The starting design was an antibody Fv modelled against a Bacteroidota protein containing a Phage-Barnase-EndoU-ColicinE5/D-RelE like nuclease 2 domain. All structures and outcomes here are computed predictions, and none has been checked by experiment.

Target sequence: MNTTKSITGKTIRLTDERWLLMVEGHPEMAGHLHDVLLTVAAPDIVLQGSADELLAATYNRADKLLVVVYKETECDGFILTAYFTKRIDKILKRKIVWQK

Starting Fv: VH: QVQLVQSGGEVKKPGASVKVSCKASGYSSTSLLISWVRQAPGQGLEWMGWILAMFDAANYEQKFQGRVTMTTDTSTGTAYMELRSLTSDDTAVYYCARPREQTPGKPITFIFAVWGQGTTVTVSS VL: DIQLTQSPDSLAVSLGERATINCKSSQSLFLSSLQQTELAWYQQKPGQPPKLLIYWASTRASGVPDRFSGSGSGTDFTLTISSLQAEDVAVYYCQQSGTTSVTFGGGTKVDIK

Computed backbone of the complex, before any changes:
């Protein structure tokens, strides 16, 4: 079990099983577990997802965003998925809900 | 303390352009997110769009698409709004505004806690 | 997109009495992703920029007196000044940020009777 804190101060969980599924679906994520947890805790920007999820993003050195999709409940939350993208313009079409 | 200080008022003729500056001071972040809001005489508030310096990205309200350009100069912490093809309907006070980051751990939306003093733009022949 | 309708357009209230301002939204301002309602209230005096009073429908901004309170949910919202003071003479605006655009209400002018 891995945990971090979101920008709202809620505990956000990532199970080892979920992490393995994420890497299976996004092999480029292998080795980036700590980057994923840090992105939720200290993002550059947070945006609204298509439903009730949130996107936390950090800008990396290769003009890429690390995007972490997570969900908050009233008490806590959990990470759904994560990926790298160069399509910063597409991410920014979403509603901005927080920025550093 | 965070302050937004705007450039002085301007008088313009129809068809001209105006560029208003908004300098953020007392803010140590390299990120700058500024909204622009205008108010015609005796009228309410009208949001024009936002500029985010981190990604050099702007979003404009549909009414202003094609006439407005928002930019930033991160070396000085200054945001700019340029409105082109002015008409008398563009006579207004133009404000820059941003959220305050006073409550870490709470999400910041477009809640305008900090406002510039306003810049009066008068468009007359 | 989202329209905000304020009522009344103006009201006159005796010093020390309650002032009530309503704001109706054309659609719900509750965002499930944030568990928050994206409705704010501003006070504007002549020649001054707007001043934030309330955000998230009911949260008072720092430095705002206790006599100001916000309530409501979904589409119907109220700003209440529990005991009007002379310095509260102003125009009050509601504002939504529930979508990618921002909309303000038409304003409510509050005067002393």

Binder residues carry H: for the heavy chain or L: for the light, target residues have no prefix, and numbering is sequential along each chain.

The Fv lay along the target's C-terminal stretch. H:W50 and H:F110 rested on I96, H:L33 on Q99 and L:T100 on R94 and K95, while L:S97 hydrogen-bonded to K95 through its backbone. CDR-H3 made backbone hydrogen bonds from H:G105 to I7 and from H:I108 to V97. On one flank, CDR-H2 set H:M54 against D44 and H:F55 among nonpolar side chains. On the other, CDR-L1 met D52, L54, K95 and V97.

## Design 1: H:F55→D

This swap was predicted to be severely damaging relative to the start. The phenylalanine, in CDR-H2, had nestled among I45, Y59 and L65 from the target's strands and I88 and L92 from a helix. With aspartate, no reliable bound arrangement emerged. A short, charged side chain would probably leave this hydrophobic pocket unfilled and be costly to strip of water.

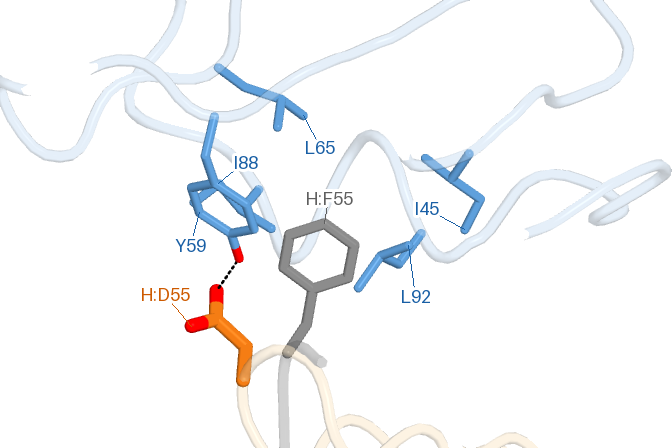
H:F55→D is shown with I45, Y59, L65, I88 and L92, with the old side chain in gray, the new one in orange and the target's residues in blue. The close-ups each come from a single predicted structure, whose polar contacts are dashed; the text goes by what most predictions agree on, which may be fewer bonds.

## Design 2: H:L52→F and L:L31→F

The pair came out far behind the start in the prediction. H:L52 in CDR-H2 had only grazed I45, L92, I96 and Q99, and L:L31 in CDR-L1 had leaned on K95. The new complex could not be placed with confidence. One or both rings may have been too bulky for the available space, but the blame could not be assigned to either.

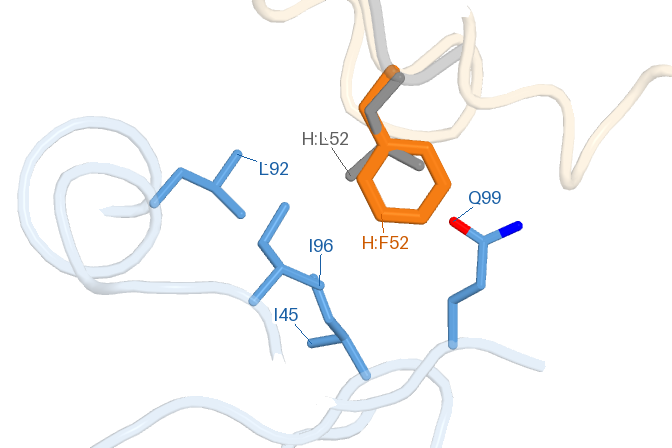
The H:L52→F swap is shown with target residues I45, L92, I96 and Q99.

## Design 3: H:M54→R

Arginine at this CDR-H2 position was disfavored by the calculation. It kept methionine's contact with D44 and added a salt bridge to it, but also brought a positive charge close to K100. Next door, H:F55 lost its contact with I88. Repulsion and a disturbed pocket plausibly outweighed the new ion pair, a reminder to look at every charge around an inviting acidic residue.

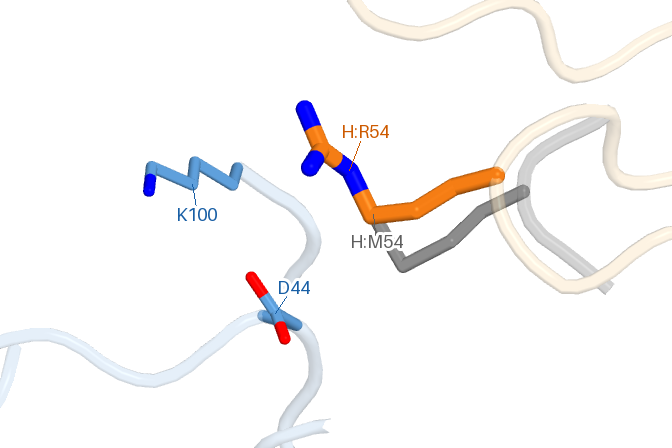
The H:M54→R swap is shown with target residues D44 and K100.

## Design 4: H:T109→E

The glutamate variant was inferior by the score. Threonine at this CDR-H3 position had brushed V97, whereas glutamate found no lasting partner on the target. The contacts of H:L33 with Q99 and L:T100 with K95 also disappeared. Those losses in other loops suggested that the longer, charged side chain had shifted how the Fv met the C-terminal stretch.

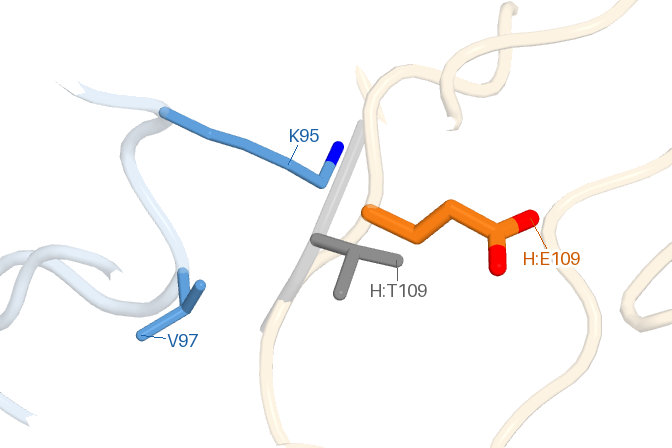
The H:T109→E swap is shown with target residues K95 and V97.

## Design 5: H:F110→N

This swap was predicted to be tolerated, leaving the design about level with the start. The CDR-H3 phenylalanine had rested against I96, while asparagine made only glancing contact with K95. Giving up that hydrophobic contact cost little in this setting, perhaps because H:W50 also covered I96. The start remained the current lead.

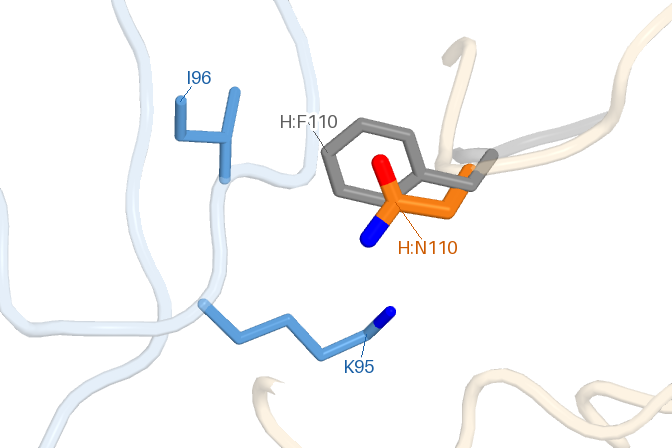
The H:F110→N swap is shown with target residues K95 and I96.

## Design 6: L:S32→P

Proline here was computed to be essentially neutral and was not kept. Like the serine before it, it only skimmed D52 in a target loop. Proline restricts the backbone and removes an amide hydrogen, and this peripheral part of CDR-L1 apparently accommodated both changes without benefiting from them.

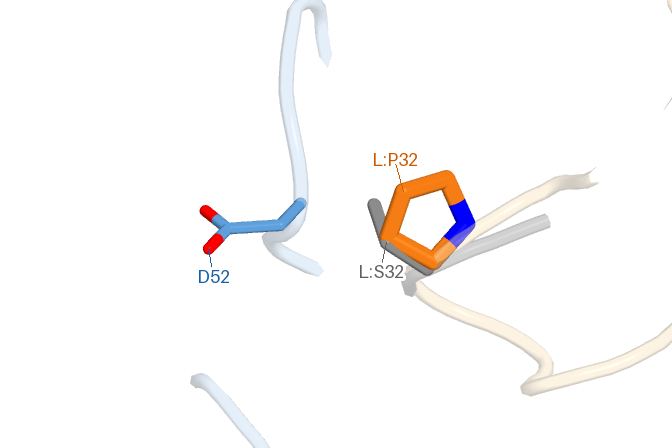
The L:S32→P swap is shown with target residue D52.

## Design 7: H:P99→G

The glycine variant came out ahead in the prediction and became the current lead. Neither residue, at the base of CDR-H3, was in sustained contact with the target, so direct contacts did not explain the gain. Glycine allows backbone angles that proline forbids, which may have let the loop settle more comfortably. The swap was carried forward.

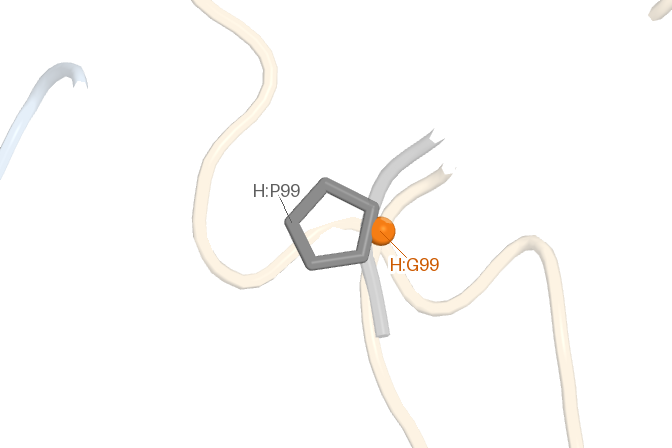
The H:P99→G swap is shown, with no target residue near enough to be drawn.

## Design 8: H:F55→Y and H:P107→F

Together these swaps were computed to be unfavorable against the current lead. Tyrosine kept phenylalanine's contacts with I45, Y59, L65, I88 and L92. In CDR-H3, H:P107 had lain against W98, and the new phenylalanine reached I7, T8 and V97 as well, but L:L34 lost its hold on L54.

Broader contact at one site thus did not make a better design. The tyrosine hydroxyl may have suited the nonpolar pocket poorly, or replacing proline may have reshaped CDR-H3, but neither swap was tested alone.

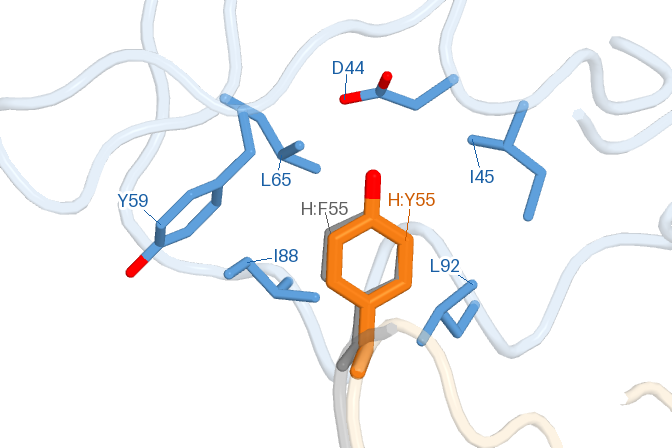
The H:F55→Y swap is shown with target residues D44, I45, Y59, L65, I88 and L92.

## Design 9: H:T30→S

The calculation rated this design about the same as the current lead, which stayed in place. Neither threonine nor serine at this CDR-H1 position engaged the target consistently. The swap kept a hydroxyl and removed only a methyl group, leaving little for the interface to respond to.

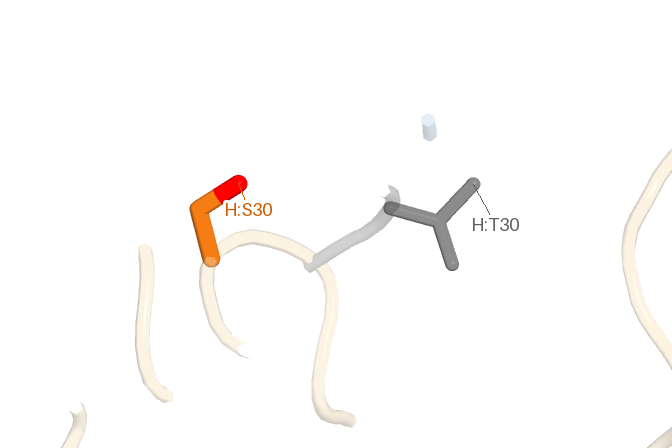
The H:T30→S swap is shown with the old binder overlaid on the new pose and no target residue near enough to be drawn.

## Design 10: H:F110→Q

Glutamine came out behind the current lead in the prediction. The ring's contact with I96 was lost, and no steady contact replaced it. That loss alone was an incomplete explanation, since asparagine had given up the same contact without an evident penalty. Glutamine's extra length may have fitted less well, or the position may have become more sensitive once H:G99 was present.

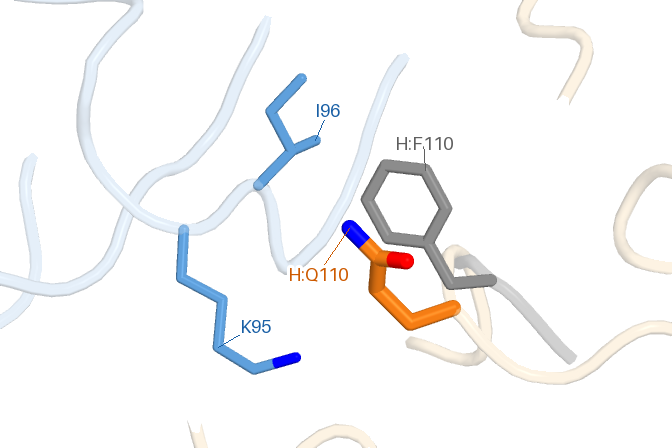
The H:F110→Q swap is shown with target residues K95 and I96.

## Design 11: L:L31→N and L:S32→N

These CDR-L1 swaps were predicted to be tolerated, with no real gain, and were not carried forward. L:N31 exchanged leucine's contact with K95 for a hydrogen bond to Q48, while L:N32 gave up serine's faint contacts with A51 and D52. Nearby, L:S33 gained a hydrogen bond to the D52 backbone and L:E38 formed a salt bridge with K95. The new polar interactions probably did little more than repay the lost packing and displaced water.

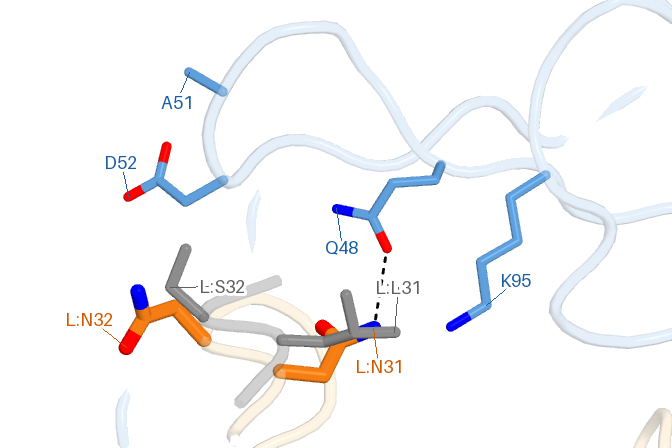
The L:L31→N and L:S32→N swaps are shown with target residues Q48, A51, D52 and K95.

## Design 12: H:L52→I

Isoleucine was on a par with leucine by the score, so the current lead was unchanged. Leucine had lightly touched I45, L92, I96 and Q99, and isoleucine kept only the light contacts with I45 and Q99. The site seemed to accept a differently branched aliphatic residue of the same size. This was compatible with crowding in design 2, though it did not prove it.

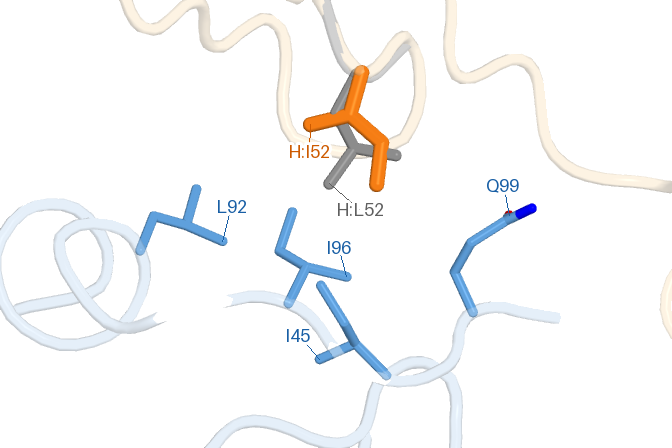
The H:L52→I swap is shown with target residues I45, L92, I96 and Q99.

## Design 13: H:L33→S

This CDR-H1 swap was disfavored by the calculation. Leucine had packed against Q99, whereas serine hydrogen-bonded to it, and H:P107 picked up a contact with I7. Although glutamine ends in a polar amide, it also offers a surface to pack on. Covering it with leucine appeared to be worth more than a hydrogen bond from a much smaller side chain.

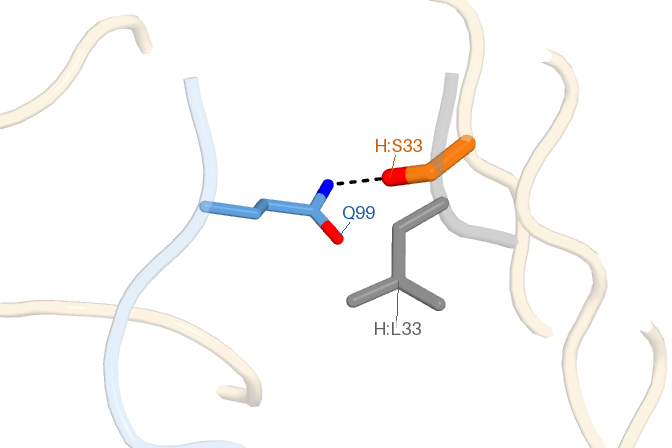
The H:L33→S swap is shown with target residue Q99.

## Design 14: H:S31→G and H:P104→R

The pair was predicted to be advantageous and became the current lead, with H:G99 retained. In CDR-H1, serine had only brushed Q99 and K100, while glycine made a backbone-to-backbone hydrogen bond with K100. In CDR-H3, proline had grazed I7, while arginine hydrogen-bonded to the backbone of the helical residue A41. H:P107 gained contact with V97, although H:Q102 lost W98 and L:L31 lost K95.

Glycine may have allowed a closer main-chain approach, and arginine had the reach to find a backbone carbonyl. Because they arrived together, neither could be credited alone.

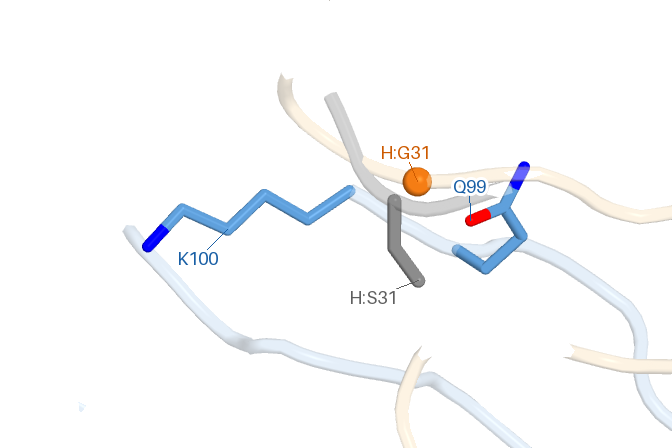
The H:S31→G swap is shown with target residues Q99 and K100.

## Design 15: H:M54→R and H:T109→E

This combination was far inferior to the current lead by the score. In that lead, H:M54 lay against both D44 and K100, and H:T109 hydrogen-bonded to the V97 backbone. Arginine again formed a salt bridge with D44 while sitting near the like charge of K100. Glutamate lost the hydrogen bond without finding another partner, and H:P107 came away from V97.

Each swap had been unfavorable alone in the starting design. The large drop here probably reflected both, now disturbing residues that were more closely engaged with the target.

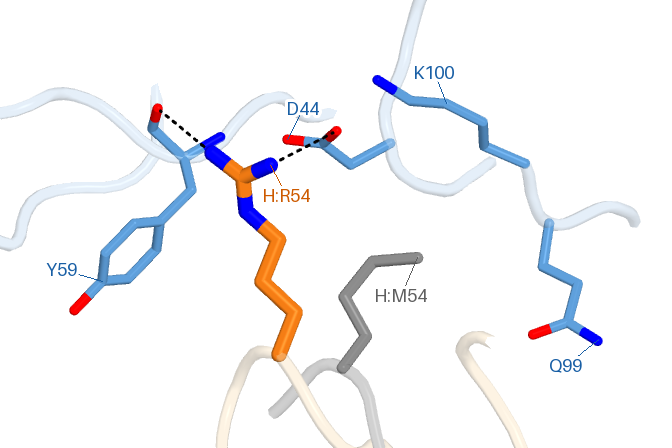
The H:M54→R swap is shown with target residues D44, Y59, Q99 and K100.

## The resulting Fv

Design 14 was the best overall, carrying H:S31→G, H:P99→G and H:P104→R with the light chain unchanged. It came out far ahead of the start in the prediction, and its interface was modelled with confidence.

Final Fv: VH: QVQLVQSGGEVKKPGASVKVSCKASGYSSTGLLISWVRQAPGQGLEWMGWILAMFDAANYEQKFQGRVTMTTDTSTGTAYMELRSLTSDDTAVYYCARGREQTRGKPITFIFAVWGQGTTVTVSS VL: DIQLTQSPDSLAVSLGERATINCKSSQSLFLSSLQQTELAWYQQKPGQPPKLLIYWASTRASGVPDRFSGSGSGTDFTLTISSLQAEDVAVYYCQQSGTTSVTFGGGTKVDIK

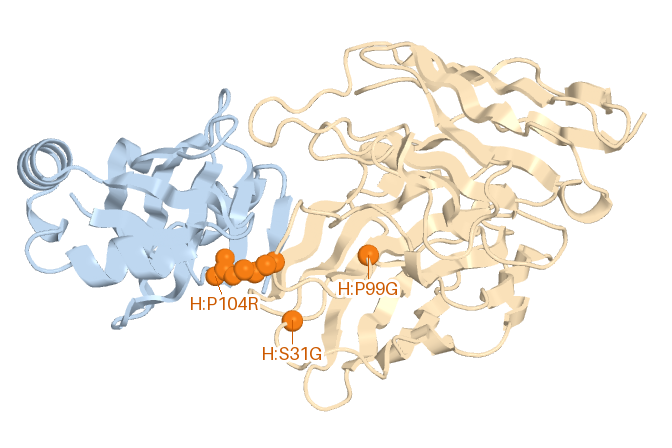
The whole final complex is shown with the target in pale blue, the binder in pale orange and the side chains that differ from the start as orange spheres.

## What the predictions favored

The predictions favored a nonpolar aromatic residue at H:55, where phenylalanine filled the pocket of I45, Y59, L65, I88 and L92. Around it, they favored uncharged methionine at H:54 between D44 and K100, leucine or isoleucine at H:52, and leucine at H:33 against Q99. H:W50 and H:F110 covered I96, while L:L34 covered L54 and V97 and L:T100 met R94 and K95, although of these only H:110 was varied.

The best model also bound the target's backbone, at K100 through H:G31, A41 through H:R104, I7 through H:G105 and V97 through H:T109. Glycine was preferred to proline at H:99, while the support for H:G31 and H:R104 applied only to the pair. H:30, L:32 and, with asparagines, the L:31 and L:32 pair accepted the swaps tried without improving.

The calculations argued against aspartate at H:55, arginine at H:54, glutamate at H:109, serine at H:33 and glutamine at H:110, and against the paired aromatic swaps at H:52 with L:31 and at H:55 with H:107. Overall, they favored snug nonpolar packing and hydrogen bonds to the target's main chain over new side-chain bonds gained at the expense of that fit.